# Nanobody variants against an AsnC/Lrp ligand-binding domain protein

A glutamate in a surface loop was the landmark of this site, with much of the nanobody's CDR2 gathered around it. It belonged to the target, a transcription regulator AsnC/Lrp ligand binding domain-containing protein from Rhizobiaceae. The structures and binding outcomes described here were all computed, with no experimental measurements behind them.

Target sequence: MKPIFVQLQCAPGKTYEVADEIYRKEIVSEMYSTSGDYDLLLKVYVEEGQDIGKFINDNIATVPGISRSLTTLTFNAF

Starting nanobody (VHH, 122 residues): QVQLVETGGGLVQPGGSLRLSCTASGYPLDEYPTNWVRQAPGKGLEWLSGITGRRGRIYYVDSVKGRFTISRDNAKNTLYLQMNSLQPDDTAVYFCARSKFIFIVDGNGAYWGQGTQVTVSS

In silico complex, binder last:
């Protein structure tokens, strides 16, 4: 099982609503509000061989109030 | 007030099995993630496994996957850890702990049991 990171840009005034919906999915190990071009940073553990595109579409892209998302895959932990 | 009580530890031979129990009071197990964590002598805390609240998503650290099985009985408000193929380096105090997210990232805001000793030795 390895982590991916997802950054979410939320519609104005929607960040806490998006965070609450993501929390209720029970898929995140960490979630932070952030400064800059994105509003939320998620850490999510996925299984080897999991279809990450489908996972994002089913669990994250369906949440209302998200303007953009950026998924960062990881290869090695140091 | 939230309380967690672990039972089922003991002395076991290498290759043996144990089943740990964690009985929760003050909250239903199906509302928050509950985790198994261990601490070997002279070492830090090691997260092993967890089950989330309402959705019941189950997670394991890779080193115990296939040997340990987490489960829960919501009617008894009890979490279980079935441990098979135990080896001497599984010797530790085993804790159950409630967390906000699927892992325990720090000790703040978590509720911990007192722990149960597991010793794997011939």
């Amino acid at each position: 099982m390895k982590p991916i990171f997802v950054q979410l840009q939320c519609a104005p005034g929607k960040t806490y609503e998006v965070a609450d919906e993501i929390y209720r999915k029970e898929i995140v190990s960490e979630m932070y509000s952030t400064s800059g071009d994105y509003d939320l940073l998620l850490k999510v553990y996925v299984e080897e061989g999991q279809d990450i595109g489908k996972f994002i579409n089913d669990n994250i892209a369906t949440v209302p109030g998200i303007s953009r998302s950026l998924t960062t895959l990881t290869f090695n932990a140091f | 007030q939230v309380q967690l009580v672990e039972t089922g530890g003991g002395l076991v031979q290498p290759g043996g099995s144990l089943r740990l129990s964690c009985t929760a009071s003050g909250y239903p197990l199906d509302e928050y993630p509950t985790n198994w964590v261990r601490q070997a002598p002279g070492k830090g805390l090691e997260w092993l496994s967890g089950i989330t609240g309402r959705r019941g998503r189950i997670y394991y650290v890779d080193s115990v996957k296939g040997r340990f099985t987490i489960s829960r009985d919501n009617a008894k408000n009890t979490l279980y850890l079935q441990m098979n193929s135990l080896q001497p380096d599984d010797t530790a105090v085993y804790f159950c702990a409630r967390s906000k997210f699927i892992f325990i990232v720090d000790g703040n805001g978590a509720y911990w049991g007192q722990g149960t000793q597991v010793t794997v030795s011939s």

Numbering is sequential along each chain and follows no antibody scheme. At the start, binder Thr52, Arg54, Arg55 and Arg57 surrounded that glutamate, target Glu26. CDR3 residues Lys100 to Phe103 covered target Tyr23, Val28, Ser29, Met31 and Tyr45. Binder Tyr59, Asp62 and Phe103 met the target's Met1, and framework Lys65 formed a salt bridge with target Glu47.

## Trial 1: Y59E

Relative to the starting design, Y59E made the predicted interaction much weaker. Tyr59, in CDR2, had rested against target Met1, and the variant could not be placed reliably. A carboxylate was probably a poor partner for methionine, and the start remained the baseline.

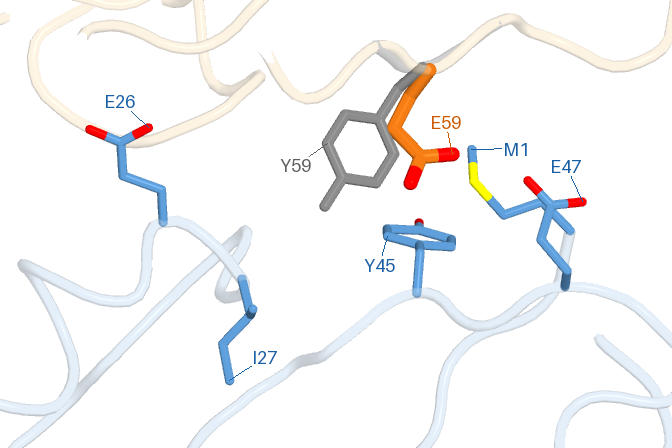
Y59E laid onto the earlier pose, with the old side chain gray, the new one orange, and target Met1, Glu26, Ile27, Tyr45 and Glu47 blue. Throughout, dashed lines are the polar contacts of just the one model drawn; the text follows the consensus of the predictions, so the two can differ.

## Trial 2: F103G

With F103G, modelled binding appeared greatly diminished. The CDR3 ring had lain against target Met1, Ser29 and Tyr45, and without it no dependable binding mode emerged. That patch apparently needed a side chain over it, so the swap was dropped.

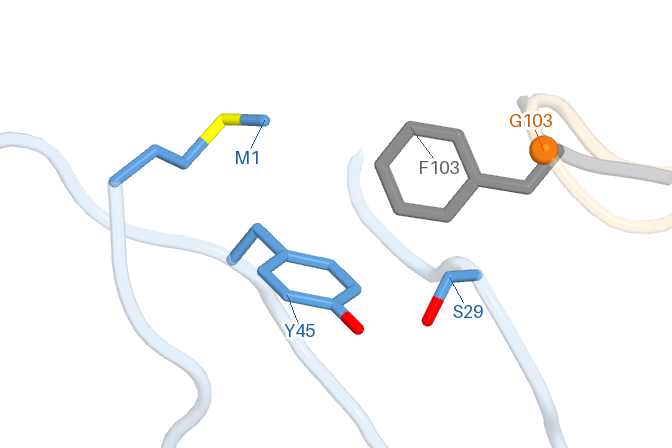
F103G superimposed on the earlier pose, beside target Met1, Ser29 and Tyr45.

## Trial 3: F103M

The F103M swap enhanced predicted affinity and became the baseline. Methionine kept the packing against target Met1 and Tyr45 while giving up Ser29. A flexible hydrophobic chain may have fitted this patch more comfortably than a rigid ring.

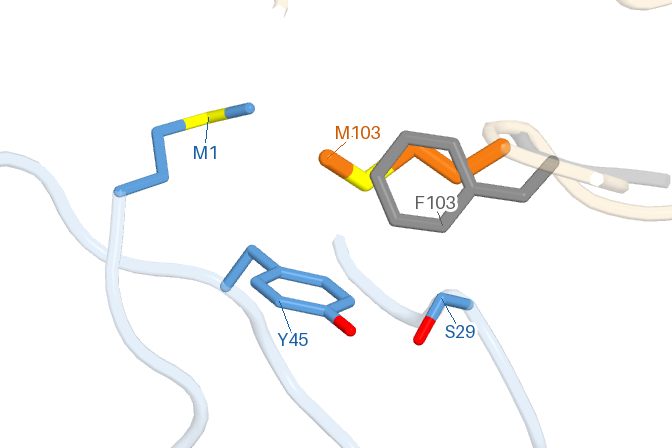
F103M with target Met1, Ser29 and Tyr45.

## Trial 4: R55L

After R55L, the binder showed a large computed gain in affinity, and the swap was kept. In CDR2, Arg55 had hydrogen-bonded to the backbone of target Arg24, but its positive charge sat near target Lys25. Leucine lost that bond while preserving the packing against Lys25 and Glu26 and the backbone hydrogen bond to Glu26.

Relief of repulsion was a likely contributor. Binder Ile102 also gained contact with target Ile27 and a main-chain hydrogen bond with Val28.

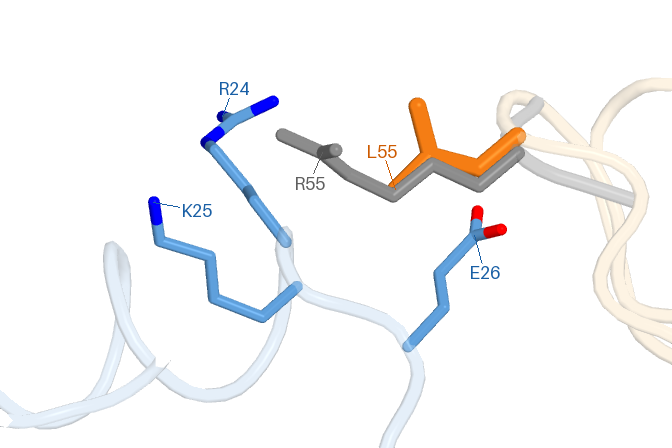
R55L with target Arg24, Lys25 and Glu26.

## Trial 5: G56Y

Computed against the baseline, G56Y was negative for binding and was set aside. Gly56 in CDR2 only grazed target Glu26, as did tyrosine, so the contacts did not explain the loss. Glycine's backbone freedom may have suited the loop.

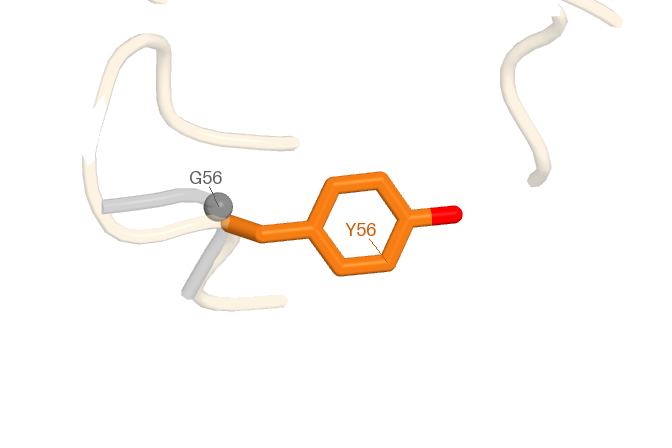
G56Y, with no target residue near enough to be drawn.

## Trial 6: I104S

I104S made the predicted interaction stronger than the baseline's. Ile104 in CDR3 had made no lasting contact with the target, whereas serine hydrogen-bonded to the backbone of target Ser29, in a strand. That bond plausibly outweighed binder Ile102 losing its hold on target Ile27 and Val28. Ser104 joined Leu55 and Met103 in the baseline.

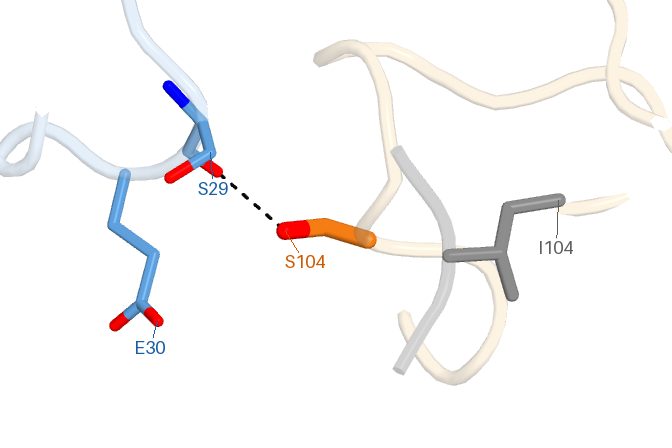
I104S with target Ser29 and Glu30.

## Trial 7: L55D

In the presence of L55D, modelled binding appeared sharply diminished. Leucine's packing against target Lys25 and Glu26 gave way to a negative charge beside Glu26, and the hydrogen bonds to that glutamate from binder positions 52, 54 and 55 disappeared. New contacts elsewhere, including binder Pro33 against Glu26, did not compensate.

With lysine and glutamate adjacent on the target, either charge at this position seemed to meet repulsion. The neutral leucine stayed.

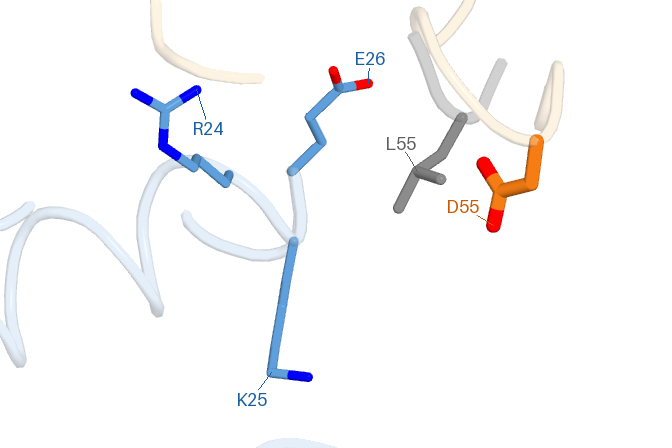
L55D with target Arg24, Lys25 and Glu26.

## Trial 8: F101G

The F101G swap greatly reduced predicted affinity and was discarded. Phe101 in CDR3 had reached from target Tyr23, in a helix, across Val28 to Ser29 and Met31, in a strand. Glycine merely brushed Val28 and Ser29. Neighbouring Ile102 gained backbone hydrogen bonds to the target, but binder Trp47, Arg57 and Tyr59 lost contacts, suggesting that the ring helped seat the wider interface.

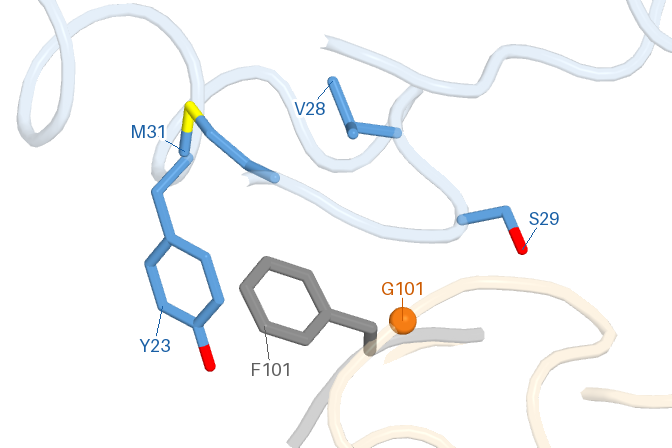
F101G with target Tyr23, Val28, Ser29 and Met31.

## Trial 9: M103F

After M103F, which restored the starting residue, the binder showed a large loss in computed affinity. The ring again touched target Ser29 as well as Met1 and Tyr45. However, binder Tyr59 lost a hydrogen bond to the backbone of target Glu26, and the backbone of binder Lys100 lost its bond to target Tyr23. The stiffer side chain may have nudged the pose, and Met103 was retained.

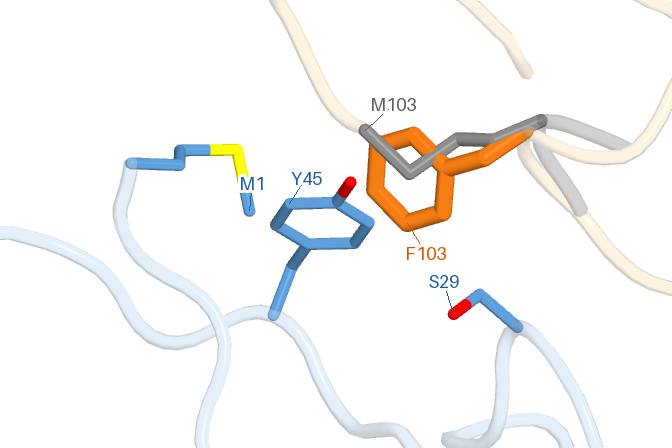
M103F with target Met1, Ser29 and Tyr45.

## Trial 10: Y59W

The computed outcome for Y59W was strongly negative for binding. Tryptophan reached beyond target Met1 to Tyr45, Val46 and Glu47, but lacked tyrosine's hydrogen bond to the Glu26 backbone. The salt bridge between binder Lys65 and target Glu47 also broke. Broader packing apparently could not replace those polar contacts, and the baseline stood.

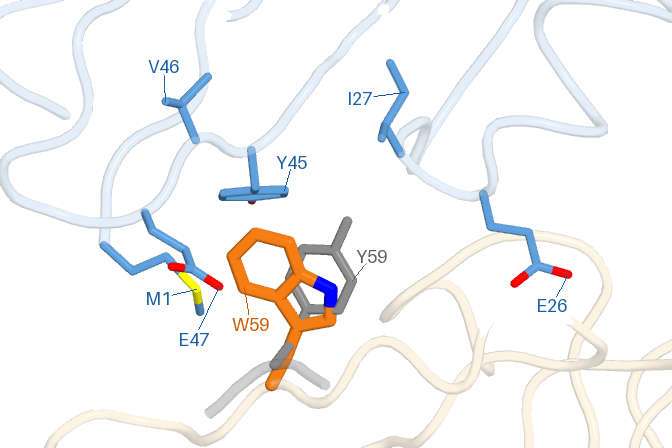
Y59W with target Met1, Glu26, Ile27, Tyr45, Val46 and Glu47.

## Trial 11: F101W

Relative to the baseline, F101W made the modelled interaction far weaker and was not kept. Tryptophan touched target Tyr23, Val28, Ser29 and Met31 just as phenylalanine had, so the contacts offered no explanation. Taken with the glycine result, this suggested a space sized for a phenyl ring.

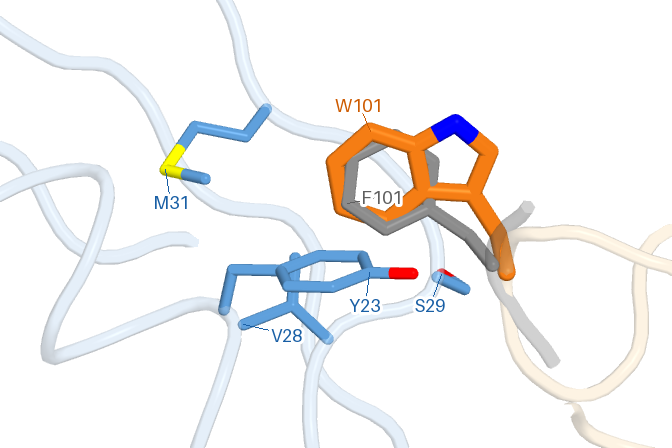
F101W with target Tyr23, Val28, Ser29 and Met31.

## Trial 12: T52R

With T52R, predicted binding appeared severely diminished. Thr52 had both packed against target Glu26 and hydrogen-bonded to it, and the variant gave no trustworthy complex to inspect. Although arginine complements glutamate in charge, it was probably too long for this spot in CDR2. Threonine remained.

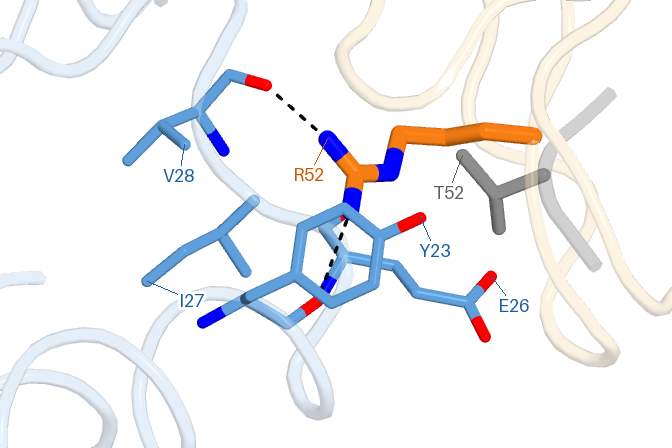
T52R overlaid on the earlier pose, with target Tyr23, Glu26, Ile27 and Val28.

## Trial 13: K100Y

The K100Y swap reduced expected affinity and was dropped. Both residues lay against target Tyr23 and hydrogen-bonded to it through the CDR3 backbone, leaving the loss unexplained by contacts. Lysine's charge or flexibility may have mattered.

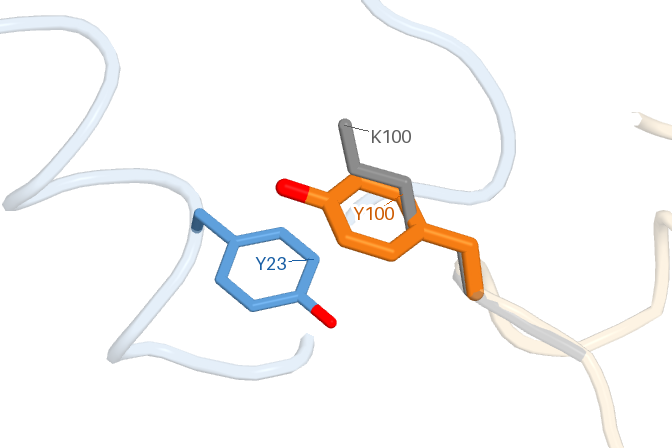
K100Y with target Tyr23.

## Trial 14: R57T

After R57T, predicted affinity fell far below the baseline's. Arg57 had stretched from CDR2 along target Glu26 and Ile27, hydrogen-bonding to the Lys25 backbone and to Asn59. Threonine, presumably too short, made no persistent contact, and hydrogen bonds from binder Tyr59 and Lys100 went too. Arginine was kept.

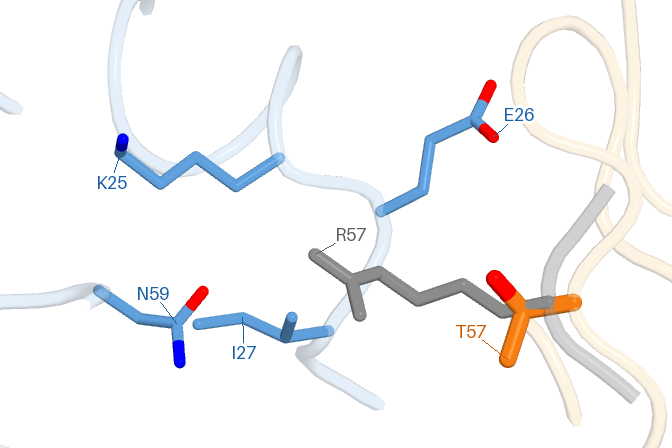
R57T with target Lys25, Glu26, Ile27 and Asn59.

## Trial 15: K100L

Computed against the baseline, K100L was strongly negative for binding. The backbone hydrogen bond to target Tyr23 survived, but the packing against that residue did not, while binder Asp62 gained contact with target Met1. Lysine's long, unbranched, charged chain seemed to suit Tyr23 better than either replacement, and it stayed.

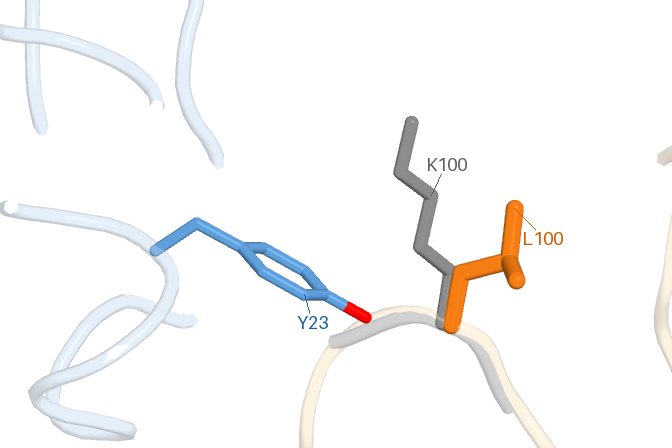
K100L with target Tyr23.

## Trial 16: Y59F

Y59F made the predicted interaction much weaker than the baseline's and was not adopted. Phenylalanine still rested against target Met1 but could not hydrogen-bond to the Glu26 backbone. New contacts from binder Arg57 and Ile102 did not make up the difference. Since the swap removed only a hydroxyl, it pointed to that group's importance.

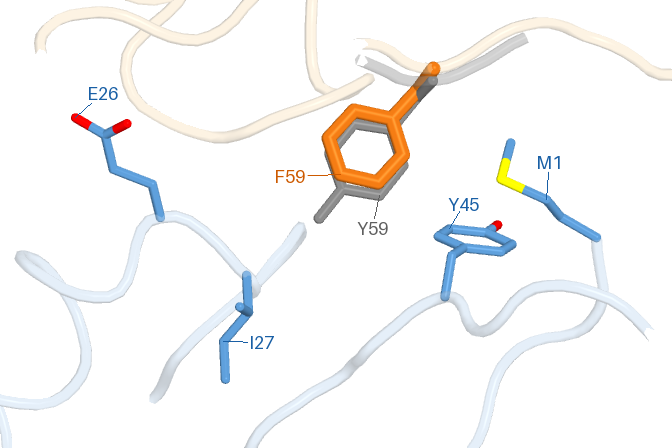
Y59F with target Met1, Glu26, Ile27 and Tyr45.

## The final design

The best design carried R55L, F103M and I104S. Its predicted binding was far better than the start's, and its interface was modelled with confidence.

Final sequence: QVQLVETGGGLVQPGGSLRLSCTASGYPLDEYPTNWVRQAPGKGLEWLSGITGRLGRIYYVDSVKGRFTISRDNAKNTLYLQMNSLQPDDTAVYFCARSKFIMSVDGNGAYWGQGTQVTVSS

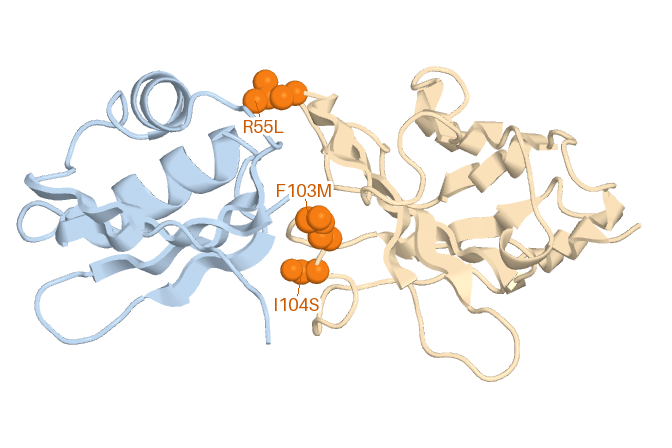
The whole final complex, with the target pale blue, the binder pale orange, and side chains that differ from the start as orange spheres.

## What this target wanted from a binder

Around target Glu26, the predictions favored a CDR2 with compact, polar Thr52, neutral Leu55, Gly56, far-reaching Arg57, and Tyr59 with both ring and hydroxyl. In CDR3, they favored Lys100 along target Tyr23, Phe101 between helix and strand, flexible Met103 against target Met1 and Tyr45, and small, polar Ser104 at the backbone of target Ser29. The framework contacts with target Met1 and Glu47 were never tested directly.

The predictions argued against either charge at binder position 55, an acid at 59, and shortening 57 or removing the side chains at 101 and 103. They also disfavored the bulkier residues tried at 52, 56, 59, 100, 101 and 103, even when these touched more of the target.